The target was a YolD-like family protein from Bacillaceae, possibly a single domain of it. Its binding site combined a helix bearing acidic and nonpolar side chains with a nearby strand and loop.

Target sequence: MTQDRMGRGIIKWQPFASIPQQFKGIAEIIDNQKKVPHPILNDDEQERINYILVEAVERKNDVSLVYWVKGSIETAIGKIKKVDGINASINFVDKYDSIRTISMISIVDVISII

Starting binder sequence: SRDVIILKLLILMRKLRRRIRRLFRAGRIELDEEEIRLLRQIFRIVREYNTPVIREIARIFFRELIEEIERNQ

Predicted starting complex, target first:
């Protein structure tokens, strides 16, 4: 990932790849218009999220986790199973036992489910 | 638990990195009381929970931070 792709709410236009070039260019413009930038969290929002993450790891309660991946906002309900300090990520197991590795920087909201 | 300690460490390290990046954007490199406080908290965790994993996390963080500082000078 590069710094110029973390723009503050600005949708960026990207040059296009190969397959007839003119058709790919138009399709990429349309696809890029559907993408959202990484939401910017103020310090208070980040502190609230941090508190809920620590609580969720400690109490092993279900949470609703909202995270940003490649221009999309994803939501999953489940538990934080492990914290990977080397990669700064969590292993998240949803209610269907599907496992996801989610980077800490991609988390944009979390809500405890009691 | 170990995961709670690791998560708290990651949180402190991210806060410090964000603050240092704000200083670079402002053209400043002097650390104030808040960055020093965060450093003290990070060192306290590494000293208190001195495991190979905690040491490796800290080693990686500080290596990357120093490299970033050197790139911006």
């Amino acid at each position: 990932m590069t710094q110029d792709r973390m723009g503050r709410g600005i949708i960026k236009w990207q040059p296009f790849a190969s397959i007839p070039q003119q058709f790919k260019g138009i399709a990429e413009i349309i696809d890029n218009q559907k993408k959202v930038p990484h939401p910017i969290l103020n310090d208070d929002e980040q502190e609230r999220i941090n508190y809920i993450l620590v609580e969720a790891v400690e109490r092993k309660n279900d949470v609703s986790l909202v995270y940003w991946v490649k221009g999309s906002i994803e939501t999953a309900i489940g538990k934080i199973k492990k914290v990977d300090g080397i990669n700064a990520s969590i292993n998240f197991v949803d209610k269907y036992d599907s496992i996801r590795t989610i980077s800490m920087i991609s988390i944009v909201d979390v809500i405890s489910i009691i | 638990s170990r995961d709670v300690i690791i998560l708290k460490l990651l949180i402190l390290m991210r806060k410090l990195r964000r603050r240092i990046r704000r200083l670079f954007r402002a053209g400043r490199i002097e650390l104030d009381e808040e960055e020093i406080r965060l450093l003290r908290q990070i060192f306290r965790i590494v000293r208190e929970y001195n495991t190979p994993v905690i040491r490796e996390i800290a080693r990686i963080f500080f290596r990357e931070l120093i490299e970033e500082i050197e790139r911006n000078q």

The 73-residue minibinder met this site mainly through helix 1, while helix 3 covered target loop residues G85 and I86. All structures and binding outcomes here were computed, not measured. Each trial made substitutions in the incumbent, the best binder so far.

## Trial 1: I11R

Carrying I11R, the binder was predicted to attach far less firmly. I11, in helix 1, had rested against target N50, whereas the variant could not be placed reliably. A long, charged side chain probably fitted this spot poorly.

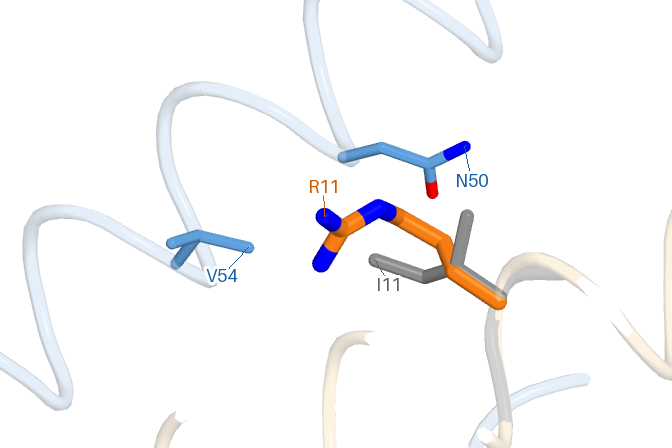
I11R near target N50 and V54, overlaid on the earlier pose, with the old side chain gray, the new one orange and target residues blue. The close-ups each come from a single predicted structure, whose polar contacts are dashed; the text goes by what most predictions agree on, which may be fewer bonds.

## Trial 2: R22K

Per the model, R22K probably left affinity about the same, and the incumbent stayed. R22, in helix 1, had formed a salt bridge with target D43, which the shorter lysine only grazed. Binder R14 also lost its hydrogen bond to the target M104 backbone, suggesting that neither interaction was essential.

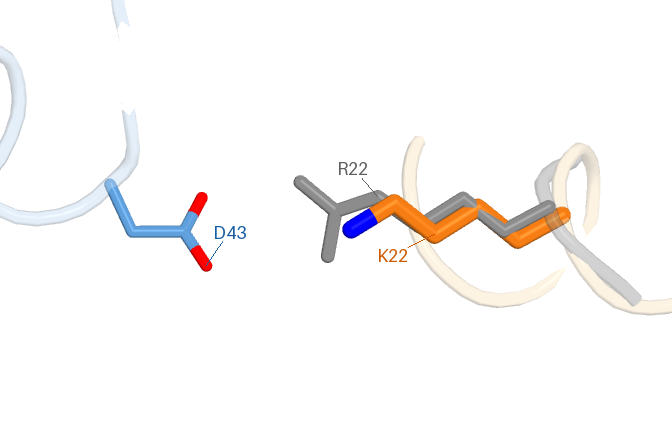
R22K beside target D43.

## Trial 3: D3F+L7M

The computed verdict on D3F+L7M was much weaker binding. Early in helix 1, D3 had touched target K82 and V83, while L7 had nestled among target L53, V54, V57, V83 and M104. No dependable pose emerged, and the two effects could not be separated.

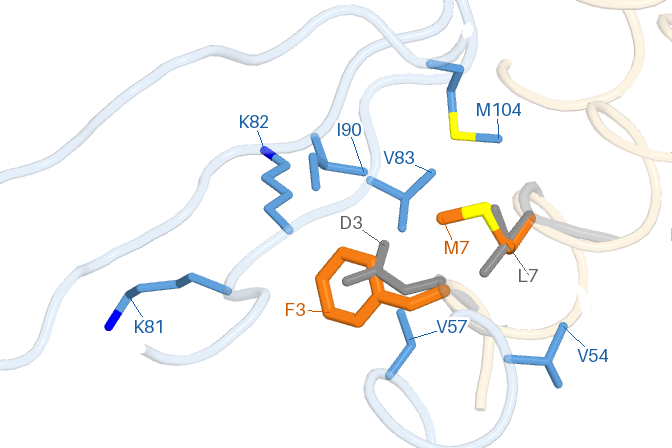
D3F+L7M overlaid near target V57, K82, V83 and M104.

## Trial 4: I6L+R14P

For I6L+R14P, predicted binding showed a large loss relative to the incumbent. Leucine preserved the contact of I6 with target V83, but proline gave up those of R14 with target M104 and I105. Binder K8, R18 and I60 also lost their respective contacts with target V54, D43 and I86. Proline may have distorted helix 1, although its effect was not isolated.

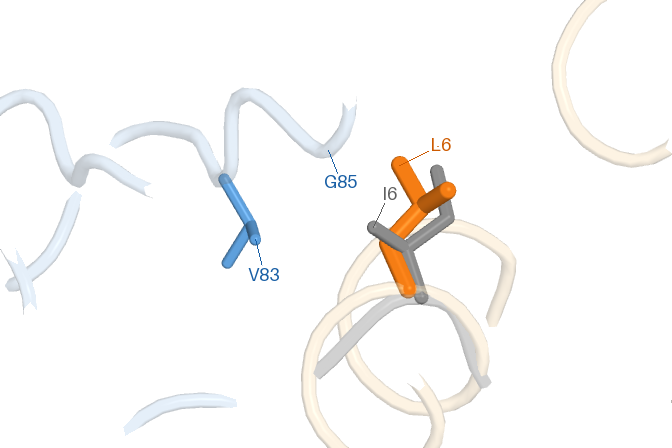
I6L beside target V83 and G85.

## Trial 5: D3I

With D3I, the binder was expected to hold the target far less firmly. Aspartate had lain against target K82 and V83, and isoleucine yielded no trustworthy placement. A negative charge may have suited both the nearby lysine and the binder helix's amino terminus.

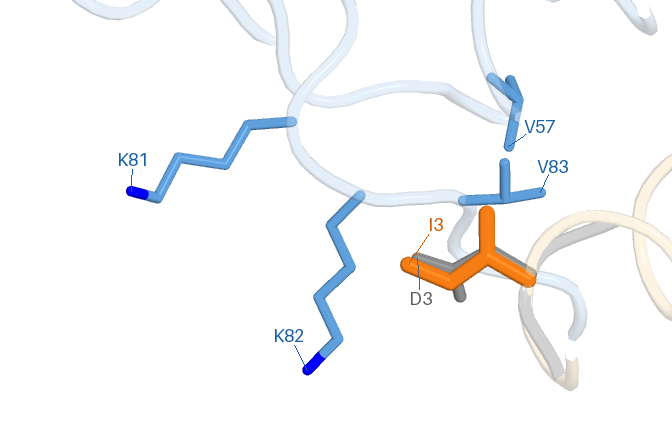
D3I overlaid near target K82 and V83.

## Trial 6: V4W+I11D

In the model, V4W+I11D sharply lowered affinity. In helix 1, V4 had contacted target V57 and E58, and I11 target N50; the variant's position was uncertain. Either tryptophan's bulk or aspartate's charge could have been responsible.

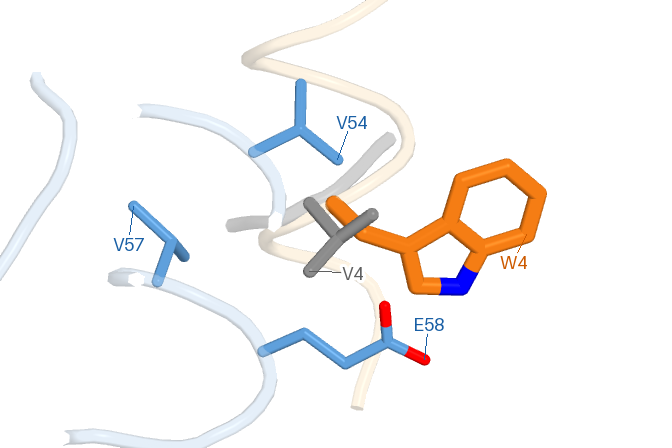
V4W overlaid near target V54, V57 and E58.

## Trial 7: I6R

The predicted verdict on I6R was greatly worsened binding. Arginine still touched target V83, and binder D3 gained a hydrogen bond to that residue's backbone, but binder I60 parted from target I86. These small shifts hardly explained the loss, which may have reflected the cost of placing charge against a nonpolar surface.

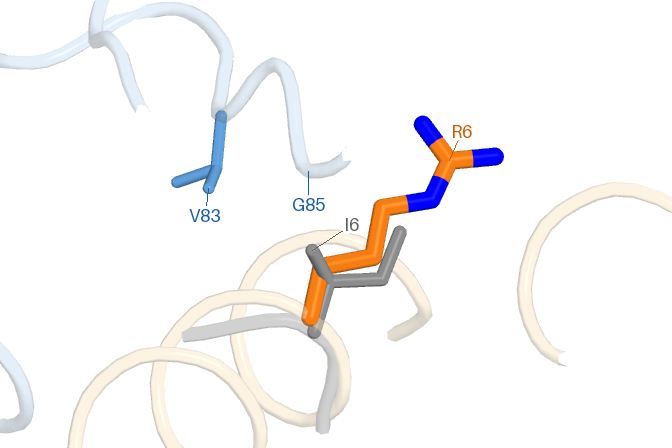
I6R beside target V83 and G85.

## Trial 8: L7Y

Modelled binding of the L7Y variant fell far below the incumbent's. Leucine had occupied the hydrophobic patch around target L53, V57 and M104. Tyrosine, larger and tipped with a hydroxyl, gave no reliable complex and probably could not fit there.

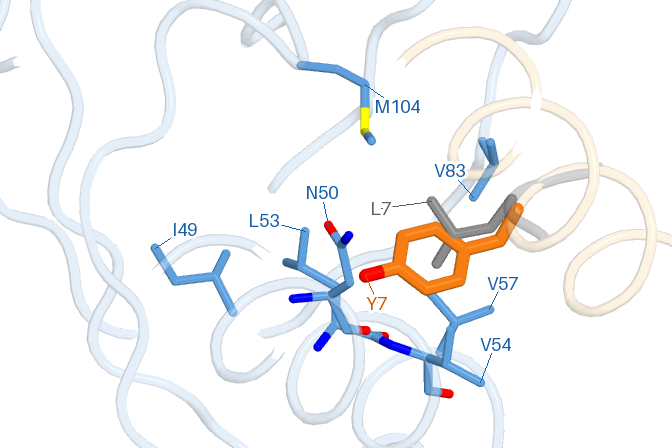
L7Y overlaid near target L53, V54, V57 and M104.

## Trial 9: L10F+R14F

Bearing L10F+R14F, the binder was predicted to attach much more loosely. In helix 1, L10 had met target G85 and A88, and R14 target M104 and I105. Two aromatic rings may have crowded the interface, but without a credible pose neither could be singled out.

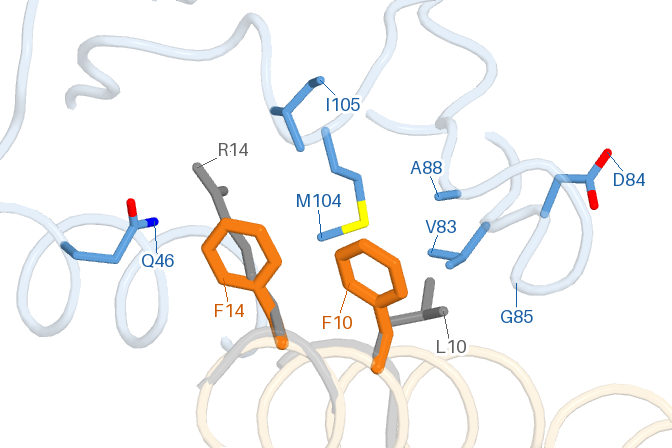
L10F+R14F near target G85, A88, M104 and I105.

## Trial 10: L7K

According to the model, L7K greatly reduced affinity. No convincing arrangement replaced leucine's nonpolar contacts. Burying lysine's charge among target L53, V57 and V83 would probably have been costly, since none could compensate for the water it shed.

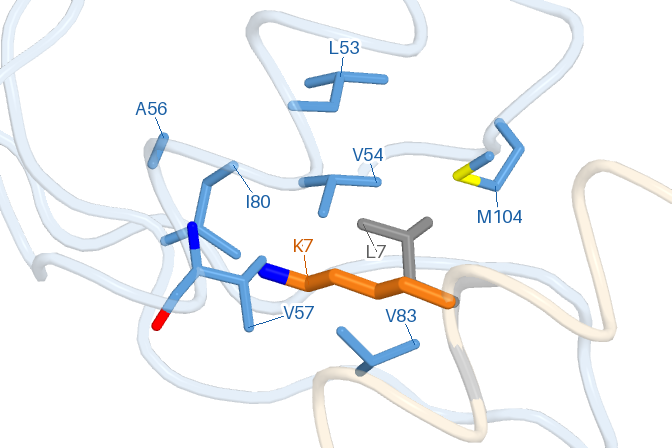
L7K overlaid near target L53, V57, V83 and M104.

## Trial 11: I11T

For I11T, the computed verdict was far poorer binding. Threonine retained isoleucine's branching, yet the variant found no clear pose. Together with I11R, this suggested that the contact with target N50 depended on a substantial nonpolar side chain, despite asparagine's polarity.

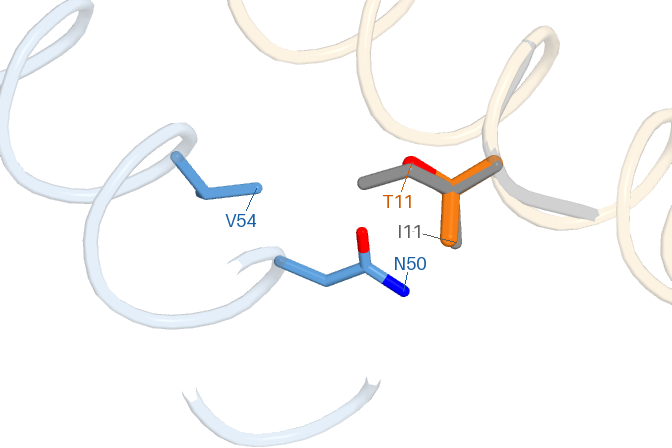
I11T overlaid near target N50 and V54.

## Trial 12: D3G+L7M

Predicted binding for D3G+L7M dropped steeply against the incumbent, and the complex was left unresolved. Glycine removed the side chain that had met target K82 and V83, while methionine put a more flexible chain into the hydrophobic patch. L7M was never tried alone, so its share remained unknown.

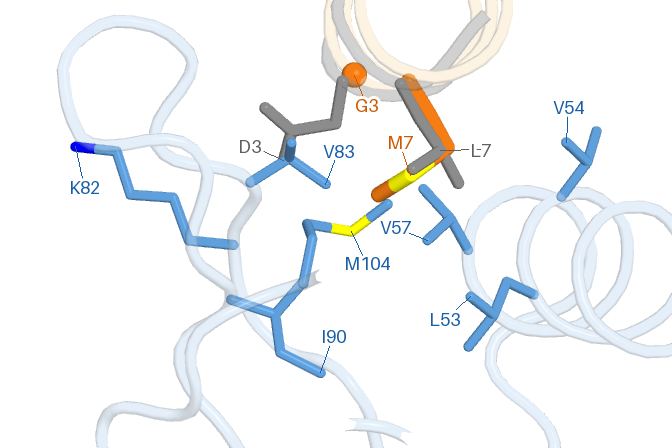
D3G+L7M overlaid near target L53, K82, V83 and M104.

## Trial 13: D3L

Carrying D3L, the binder was expected to attach far more weakly. Like isoleucine, leucine produced no dependable pose. The agreement suggested that aspartate's polarity or charge beside target K82 mattered more than added nonpolar surface near target V83.

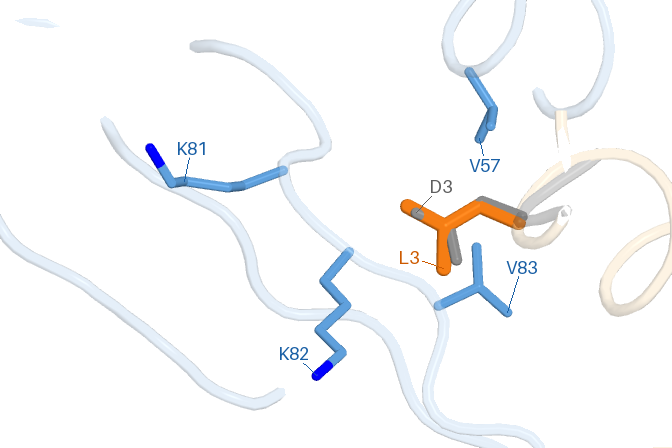
D3L overlaid near target K82 and V83.

## Trial 14: R14Q

Per the model, R14Q probably boosted affinity, and the variant became the incumbent. Arginine had hydrogen-bonded to the target M104 backbone and leaned on I105. Glutamine instead lay against target Q46 and hydrogen-bonded to N50. Its shorter, neutral side chain, able both to donate and to accept hydrogen bonds, apparently suited these two amides on the target helix.

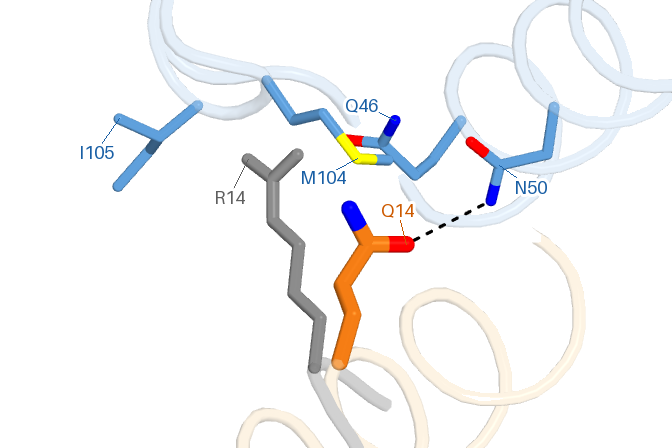
R14Q among target Q46, N50, M104 and I105.

## Trial 15: K15R+I54L

The predicted verdict on K15R+I54L was improved binding, and both substitutions joined R14Q in the incumbent. In helix 1, arginine maintained lysine's salt bridge with target E47; position 54, in helix 3, had no persistent target contact before or after. Better pairing with the carboxylate or a more stable helix could have helped, but neither substitution was tested alone.

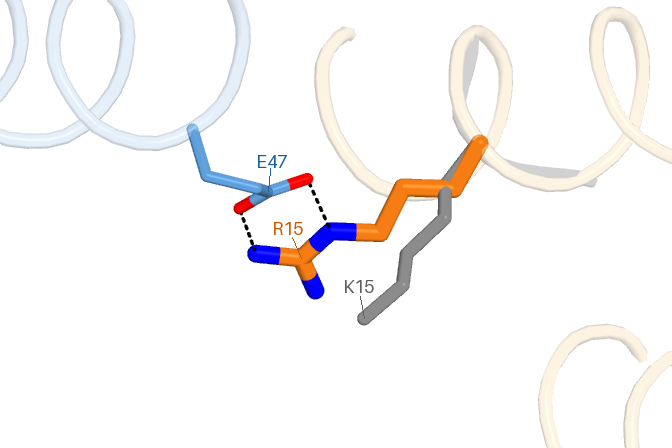
K15R beside target E47.

## Trial 16: L10A

For L10A, computed binding showed a large loss relative to the new incumbent. Alanine touched target M104 in place of G85 and A88. Binder Q14 lost its hold on target Q46 and N50, and binder E56 left target I86. Leucine's bulk therefore seemed to support contacts on both binder helices.

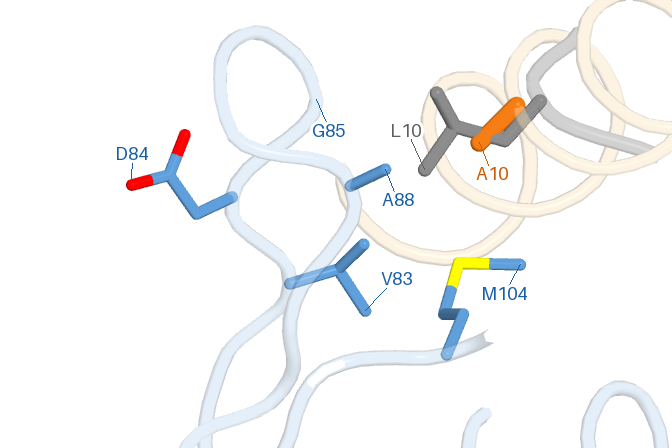
L10A near target G85, A88 and M104.

## Trial 17: I20V

With I20V, the binder was predicted to attach about as firmly, and the incumbent was retained. Neither side chain at this helix 1 position consistently reached the target, which probably explained why removing one carbon mattered little.

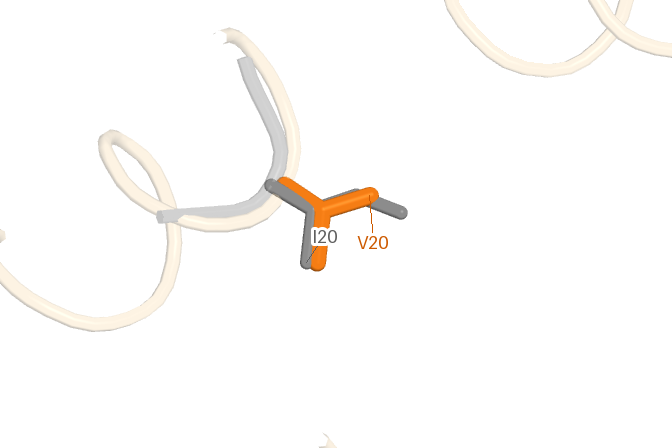
I20V, with no target residue near enough to draw.

## Trial 18: L10A+R25A

In the model, L10A+R25A lowered affinity severely. A10 again traded target G85 and A88 for M104, and binder Q14 and E56 lost the same contacts, although binder D3 gained a hydrogen bond to the target V83 backbone. Position 25, in helix 1, made no lasting target contact in either form. L10A alone had been enough for a large loss.

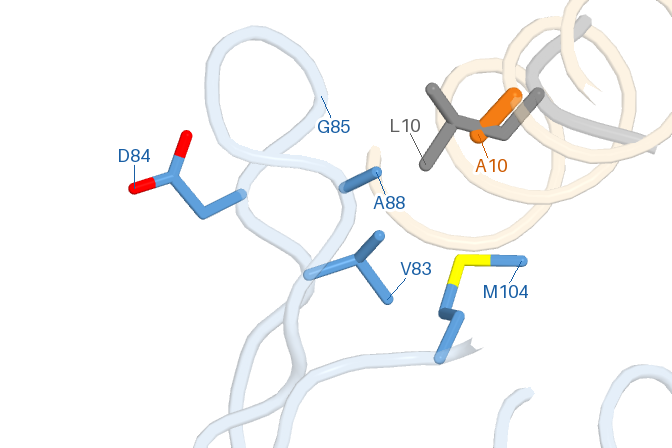
L10A beside target V83, G85, A88 and M104.

## The resulting design

The best design carried R14Q+K15R+I54L. It had a confidently modelled interface and was predicted to bind far better than the start.

Final binder sequence: SRDVIILKLLILMQRLRRRIRRLFRAGRIELDEEEIRLLRQIFRIVREYNTPVLREIARIFFRELIEEIERNQ

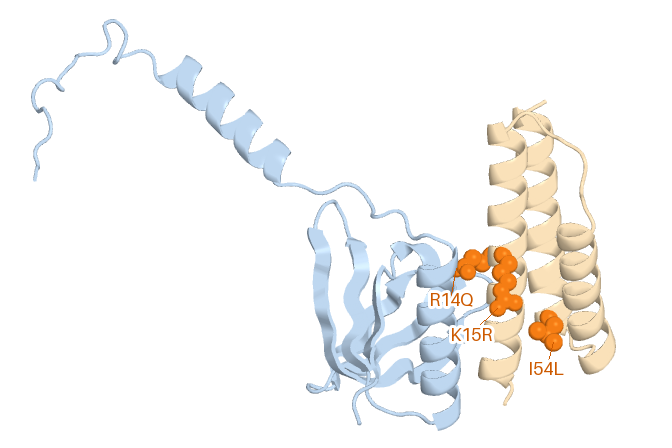
The final complex, with the target pale blue, the binder pale orange and the R14Q, K15R and I54L side chains as orange spheres.

The predictions favored an aliphatic core on binder helix 1: L7 in the target's hydrophobic patch, L10 against target G85 and A88, I6 on target V83 and I11 on target N50. Binder V4 and K8 flanked this core, while E56, I57 and I60 of helix 3 covered target I86.

Around the core, they favored aspartate at binder position 3 and glutamine at 14, the latter facing target Q46 and N50. Positive side chains met the acidic end of the site, with binder R15 on target E47 and binder R18 and R22 on target D43; lysine served about as well at 22. The changes to avoid, by these predictions, were nonpolar replacements at 3, positive charge at 6, 7 or 11, tyrosine at 7, and smaller side chains such as alanine at 10 or threonine at 11.